User: The target is CcmA, an integral membrane protein involved in cell shape determination, from Bacteroidota.

Target sequence: MAKEVVANTGAMYNALTNGSKIVGKIFADSDFRIDGDVEGTITCNGKVVIGQKGFLKGSISCVNAEIVGTVEGDIVVTETLSLRSTAVIKGEVKTKVLMVEPNAVFNGTCSMKEDELSLSASE

Starting minibinder: SSSMRIEIGDLVFELKDGVMLARSKKGVVDLKEKFKRKGIKPDESLDEFTVFVALALIFAKEEEEKAKQ

Folding the sequences together gives this model.
Amino acid sequence: MAKEVVANTGAMYNALTNGSKIVGKIFADSDFRIDGDVEGTITCNGKVVIGQKGFLKGSISCVNAEIVGTVEGDIVVTETLSLRSTAVIKGEVKTKVLMVEPNAVFNGTCSMKEDELSLSASE
Amino acid sequence: SSSMRIEIGDLVFELKDGVMLARSKKGVVDLKEKFKRKGIKPDESLDEFTVFVALALIFAKEEEEKAKQ
């Protein structure tokens, strides 16, 4: 029985635990965190956190994201994408704001929206 | 207004308005009712998403095991 379900990053508490894996699609309207593996797509109308042990292969679309672990594929964030120092990103990013801590690894492209009406990223 | 949908293969899991459902070819199952007997703690002073995802994964593993029998 898992007992480490207490959120420690604000009120965010929706953990896919380390060692668990989802192959498929996740749609959510509230903030959540991933500490396990996902292959497929994540769509969220809030904040997604990929924890240090978390791994996403595929795509993510959300309002805000904080990456501590690894994402391989496409990332679309309408507001702020934050890459923490342990983050590893491989692929294409579209976001309004990109914050990158020292030592984060980003191999790919980033397009940032400068206009609220812009539908396609151009940079 | 917490809602979440998880699709794994042909299984569809839905959390909406506090109700947690699994949809399969066999029909629709209330996840909380199904798994109370397994000692999963029903008190959700914790986030609904955490409970939902855990129950969905357990359900999916059970369905995978049934398909191998």

All structures and binding outcomes here are computed, not measured.

The first step makes the binder substitutions S45M and F49G. Ser45 has no steady target contact, and Phe49 rests against the target's Ser30. Is the binder predicted to bind better with them?

Model: Yes, far better in the prediction, so this becomes the running best. Met45 grazes the target's Ala11, and the Gly49 backbone hydrogen-bonds to target Asn14. The binder's Ser2 and Met4 also reach Asn14, though Thr50 loses its bond there. Removing the bulky ring may let this target loop settle closer, but neither substitution is tested alone.

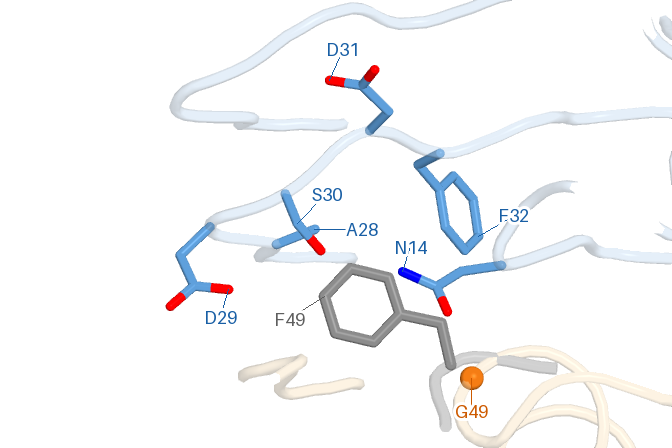
F49G near target Asn14 and Ser30, with the old side chain gray, the new residue orange and target residues blue. Dashes in these pictures mark polar contacts in a single prediction; a bond that most other predictions lack is treated as absent in the text.

User: Next come S1D, I6T, I8S and V53T. Ser1 has no steady contact. On the target, Ile6 touches Ile22 and Ile26, Ile8 touches Ile22, and Val53 touches Leu16 and Phe32. I only have budget for predicted gains. Does this qualify?

Model: It doesn't; predicted binding drops sharply, and the binder cannot be placed reliably. Three nonpolar contact residues turn polar at once, which probably leaves the target's hydrophobic patch poorly matched.

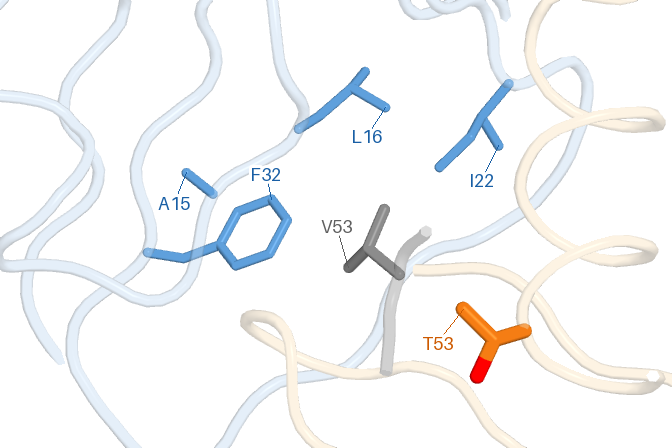
V53T laid onto the earlier pose, near target Leu16, Ile22 and Phe32.

User: Binder Pro42 has no steady contact, Met45 grazes target Ala11, Gly49 bonds to target Asn14, and Val53 touches target Leu16 and Phe32. Describe the predicted effect of P42F, M45S, G49N and V53I.

Model: Decline. The predicted loss is large, and the binder shifts. Asn49 bonds to the target's Asp31 backbone and touches its Phe32, while Ile53 keeps only Phe32. The binder's Ser2 and Met4 leave target Asn14, and Ile6 leaves target Ile22. Larger side chains at 49 and 53 may crowd a close fit.

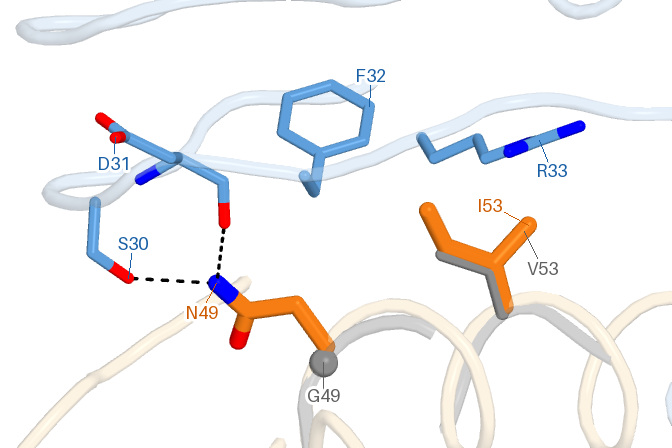
V53I and G49N near target Asp31 and Phe32, with the old binder laid onto the new pose.

User: Now S2Y, M4F, R5L and D47L. Ser2 bonds to target Asn14, and Met4 touches target Asn14, Ala28 and Phe32. Arg5 lies against target Phe27 and pairs with its backbone, while Asp47 touches target Tyr13. Keep or toss?

Model: Toss; predicted binding is much worse. Leu5 retains both Phe27 contacts. On the target, Tyr2 brushes Asp29, Phe4 meets Ile26 and Ala28, and Leu47 moves to Ala11 and Met12. The binder's Gly49 and Thr50 lose their bonds to target Asn14 and Ala15, so a looser hold on that loop is a plausible cause.

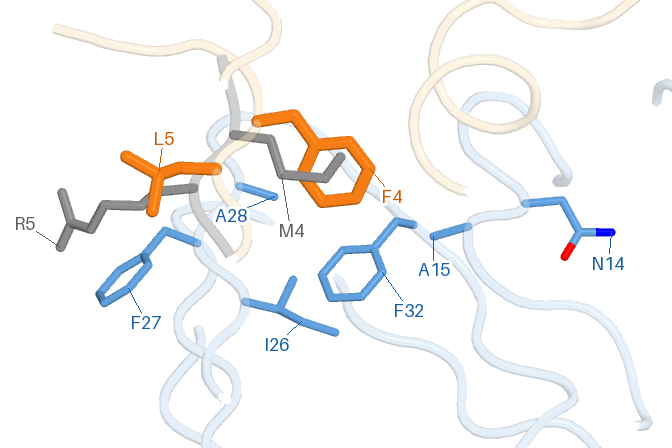
M4F and R5L beside target Ile26, Phe27, Ala28 and Phe32.

User: What's the verdict on S3W with I6K? Ser3 touches target Asp29 and pairs with its backbone, and Ile6 sits against target Ile22 and Ile26.

Model: Unfavourable, with far weaker predicted binding and no dependable bound arrangement. Burying a lysine's charge against two isoleucines is likely costly, although the large tryptophan could contribute.

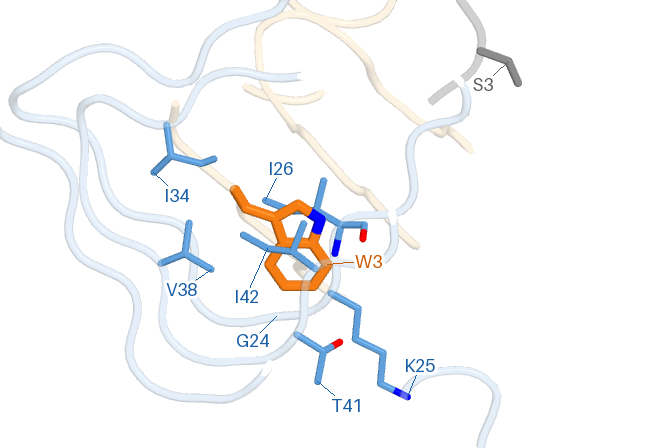
S3W laid onto the earlier pose, with target Gly24, Lys25 and Ile26.

User: Is binding expected to be better with K41Y, P42F, D47S and A60V? Of these binder residues, only Asp47 has a steady contact, with target Tyr13.

Model: Yes, predicted binding is better, and all four enter the running best. Ser47 still touches target Tyr13 and adds hydrogen bonds to its backbone and to target Asn14. Tyr41, Phe42 and Val60 make no lasting contact. A small hydroxyl fitting against the loop is the likeliest explanation, though this step doesn't isolate it.

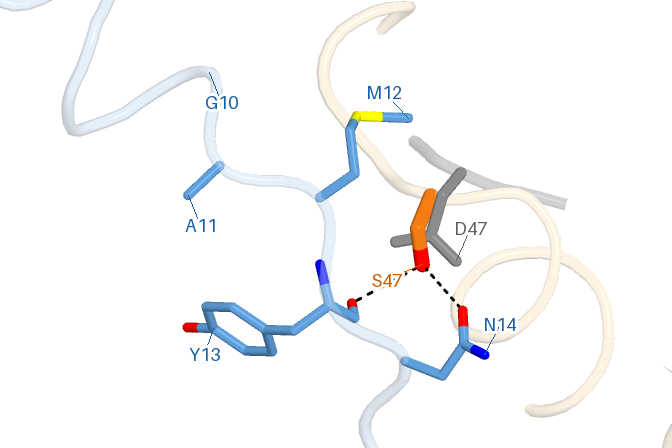
D47S beside target Met12, Tyr13 and Asn14.

User: Do R5I, I6W, M45Y and T50H together qualify for my budget? Arg5 pairs with target Phe27, Ile6 touches target Ile22 and Ile26, and Met45 now touches target Thr9. Thr50 bonds to the backbone of target Tyr13 and Ala15.

Model: They don't; computed binding falls steeply, and the placement is too uncertain to assign contacts. Tryptophan may overfill the space at position 6, and histidine probably cannot reproduce threonine's close hydrogen bonds.

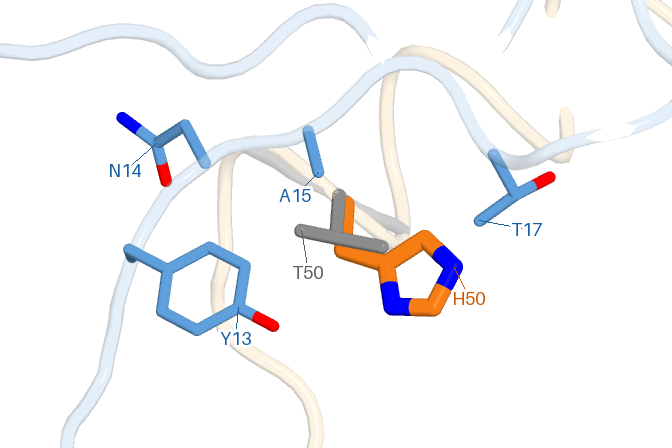
T50H laid onto the earlier pose, near target Tyr13, Asn14 and Ala15.

User: Give me a verdict on R5Y, I8V, M45Q and L57P. Arg5 pairs with target Phe27, Ile8 touches target Ile22, and Met45 touches target Thr9. Leu57 lightly brushes target Leu16, Ser20, Lys21 and Ile22.

Model: Decline. Predicted binding is far weaker, with no trustworthy pose. Position 57 lies in the binder's second helix, where proline, lacking a backbone NH, could distort the segment that also carries Thr50 and Val53. The other substitutions may share the blame.

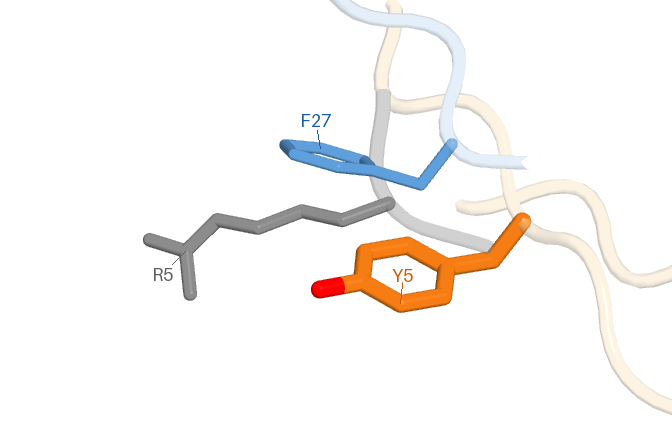
R5Y beside target Phe27.

User: E7K with S47T: keep or toss? Glu7 pairs with the target's Lys25 backbone and lies against its Lys25 and Phe27. Ser47 bonds to target Tyr13 and Asn14.

Model: Toss; modelled binding worsens greatly, and the binder moves. Lys7 keeps only the backbone pairing, Thr47 trades its hydrogen bonds for contact with target Met12, and Ser3 loses a bond to target Asp29. Lys7 may repel the target's Lys25, and threonine's extra methyl may fit the loop poorly.

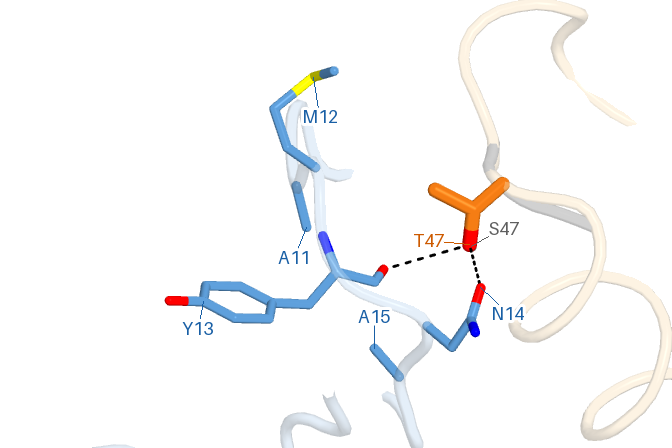
S47T near target Met12, Tyr13 and Asn14, with the old binder laid onto the new pose.

User: What's the verdict on Y41K, F42P, M45S and I58L? Met45 touches target Thr9, while the other three have no steady contact.

Model: Favourable: predicted binding improves, making this the running best. Positions 41, 42 and 45 return to their starting residues, so the earlier substitutions there are dispensable. Ser45 grazes target Ala11, while Lys41, Pro42 and Leu58 have no stable partner. The binder's Ser47 keeps its hydrogen bonds but no longer nestles against target Tyr13. These contacts don't explain the gain.

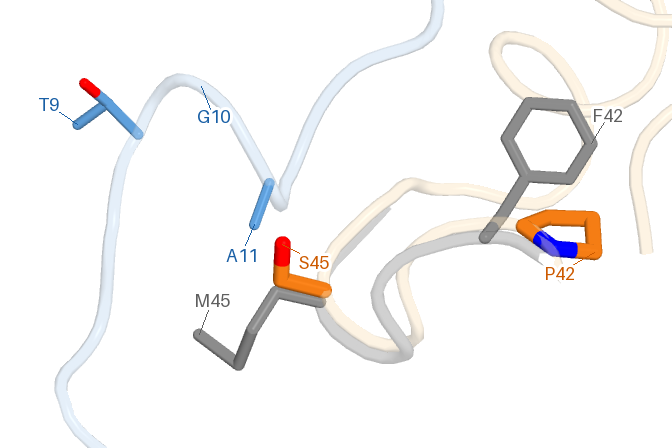
M45S and F42P with target Thr9, Gly10 and Ala11.

User: Is the binder predicted to bind better with S1Y and S2N? Ser1 has no steady contact, and Ser2 bonds to target Asn14.

Model: No, it is predicted to bind worse. Tyr1 skims target Ser30, and Asn2 bonds to both Asn14 and Ser30 on the target. The contacts give no clear reason for the loss, and they show that an added hydrogen bond need not mean a better design.

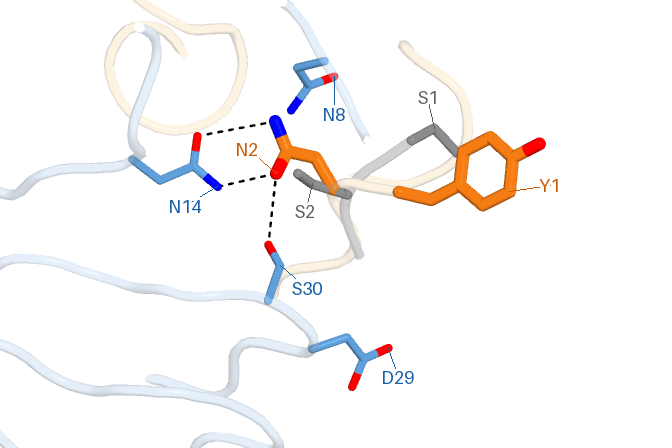
S2N and S1Y near target Asn14, Asp29 and Ser30.

User: Does E7D with S47F earn a place in my budget? Glu7 lies against target Lys25 and Phe27, and Ser47 bonds to target Tyr13 and Asn14.

Model: It doesn't; expected binding goes down, and the pose changes. Asp7 retains only its backbone pairing with target Lys25. Phe47 touches target Tyr13 without hydrogen bonding, and the binder's Ser2, Gly49 and Thr50 each lose a bond to that loop. Aspartate keeps the charge but may be too short, while the ring may push the loop away.

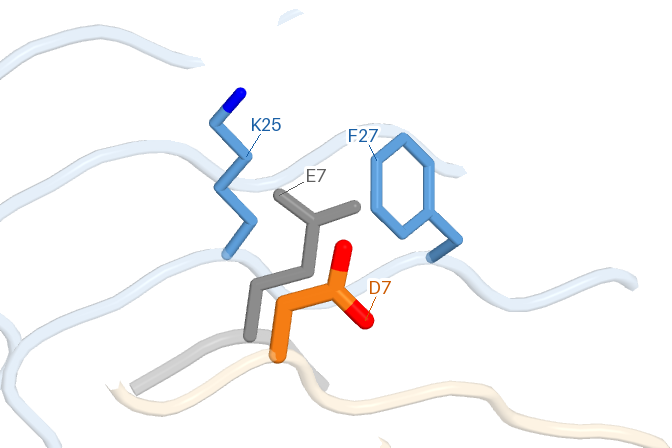
E7D beside target Lys25 and Phe27.

User: What do R5A and S47E do? Arg5 rests on target Phe27 and pairs with its backbone, and Ser47 bonds to target Tyr13 and Asn14.

Model: Weaken. The predicted drop is large. Ala5 preserves both Phe27 contacts, but Glu47 merely touches target Tyr13. The binder's Ser2 and Thr50 lose bonds to that loop, and Ile6 leaves target Ile26. Losing the small serine again looks costly, although shortening Arg5 could matter too.

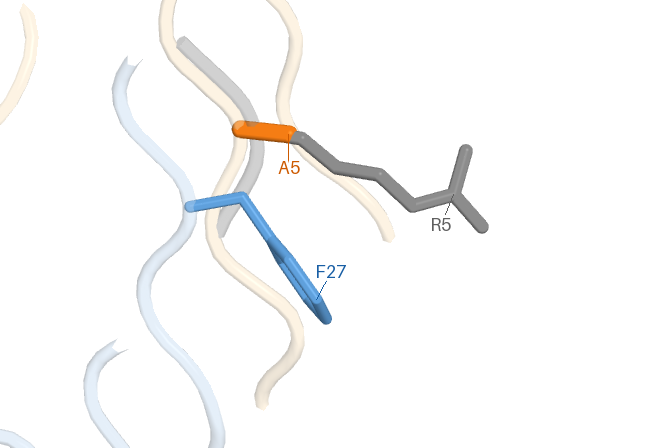
R5A beside target Phe27.

User: S3N with L57M: keep or toss? Ser3 pairs with target Asp29, and Leu57 lies against target Ile22.

Model: Either. Predicted binding is about the same, so the running best stands. Asn3 keeps the pairing and adds a backbone bond to target Asp29, Met57 still touches target Ile22, and Ser2 gains a bond to target Ser30. Methionine probably serves as a similar nonpolar, helix-friendly side chain.

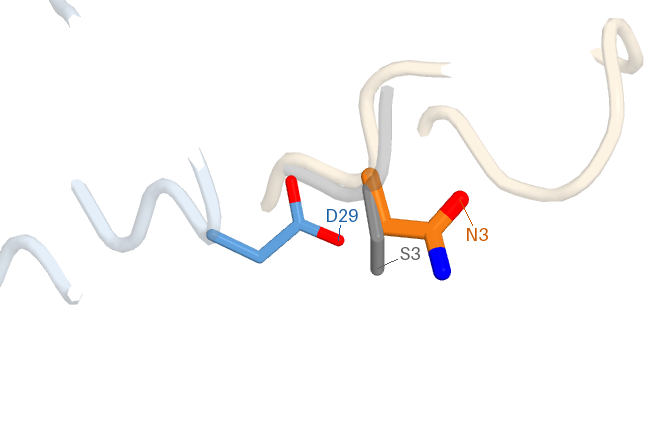
S3N beside target Asp29.

User: What's the verdict on S3M with R5I? Ser3 and Arg5 touch target Asp29 and Phe27, respectively, and pair with their backbones.

Model: Neutral. Computed binding is essentially unchanged, and neither is carried forward. Both pairings survive. Met3 adds a backbone bond to target Asp29 and joins Ile5 against target Phe27, which the binder's Glu7 no longer touches. These positions may tolerate change because their hydrogen bonds come from the backbone.

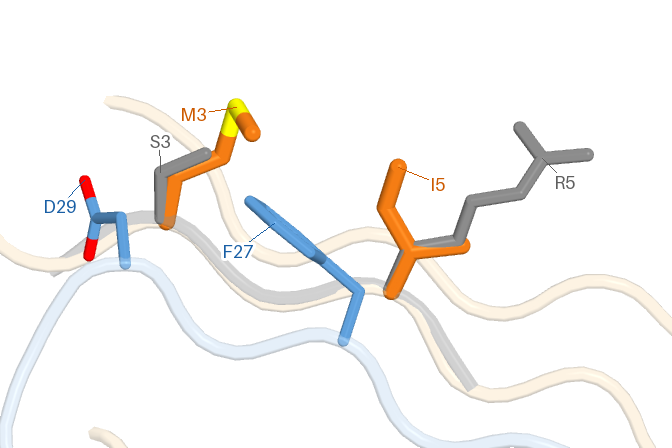
S3M and R5I beside target Phe27 and Asp29.

User: Is predicted binding better with M4K, E7M, I8F and L57M? Met4 touches target Ala28 and Phe32, Glu7 touches target Lys25 and Phe27, and Ile8 and Leu57 meet target Ile22.

Model: No, it is predicted to be far worse, and no convincing complex emerges. Met57 is tolerated alongside S3N, so suspicion falls on the others. Lys4 would bring charge into a nonpolar site, Met7 removes a negative charge near target Lys25, and Phe8 may be too bulky.

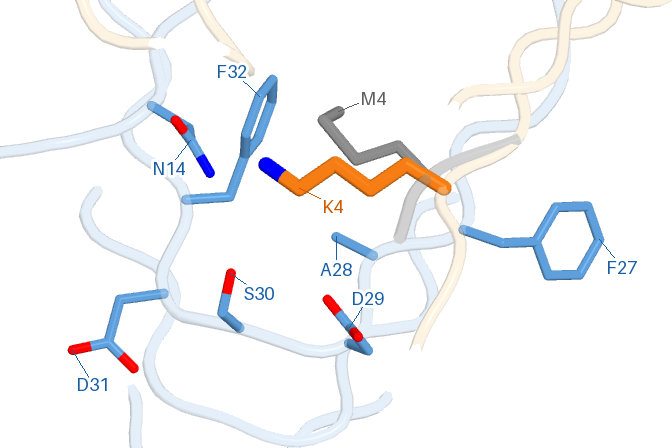
M4K laid onto the earlier pose, near target Asn14, Ala28 and Phe32.

User: Which design ranks highest overall, and what does this target want?

Model: The design from the tenth step, predicted to bind far better than the start. It carries D47S, F49G, I58L and A60V.

Its sequence: SSSMRIEIGDLVFELKDGVMLARSKKGVVDLKEKFKRKGIKPDESLSEGTVFVALALLFVKEEEEKAKQ

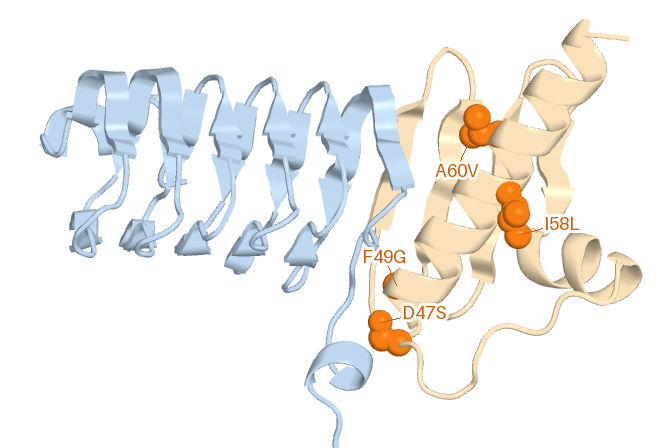
The whole final complex, with the target pale blue, the binder pale orange and side chains that differ from the start as orange spheres.

The predictions favour a binder segment whose positions 3, 5 and 7 pair with the backbone of target Asp29, Phe27 and Lys25. Positions 3 and 5 accept some variety, while glutamate appears to suit 7 in charge and length. They also favour nonpolar binder residues on the hydrophobic patch: Met4 against target Ala28 and Phe32, Ile6, Ile8 and Leu57 around target Ile22, and Val53 against target Leu16 and Phe32. Facing the target loop from Tyr13 to Ala15, they favour small hydrogen-bonding residues: the binder's Ser2, Ser47, Gly49 and Thr50.

Because the substitutions come in groups, these preferences are inferences. The predictions argue against polar or charged residues on the hydrophobic patch, lysine facing target Lys25, proline in the contacting helix, and larger side chains at binder positions 47, 49 and 50.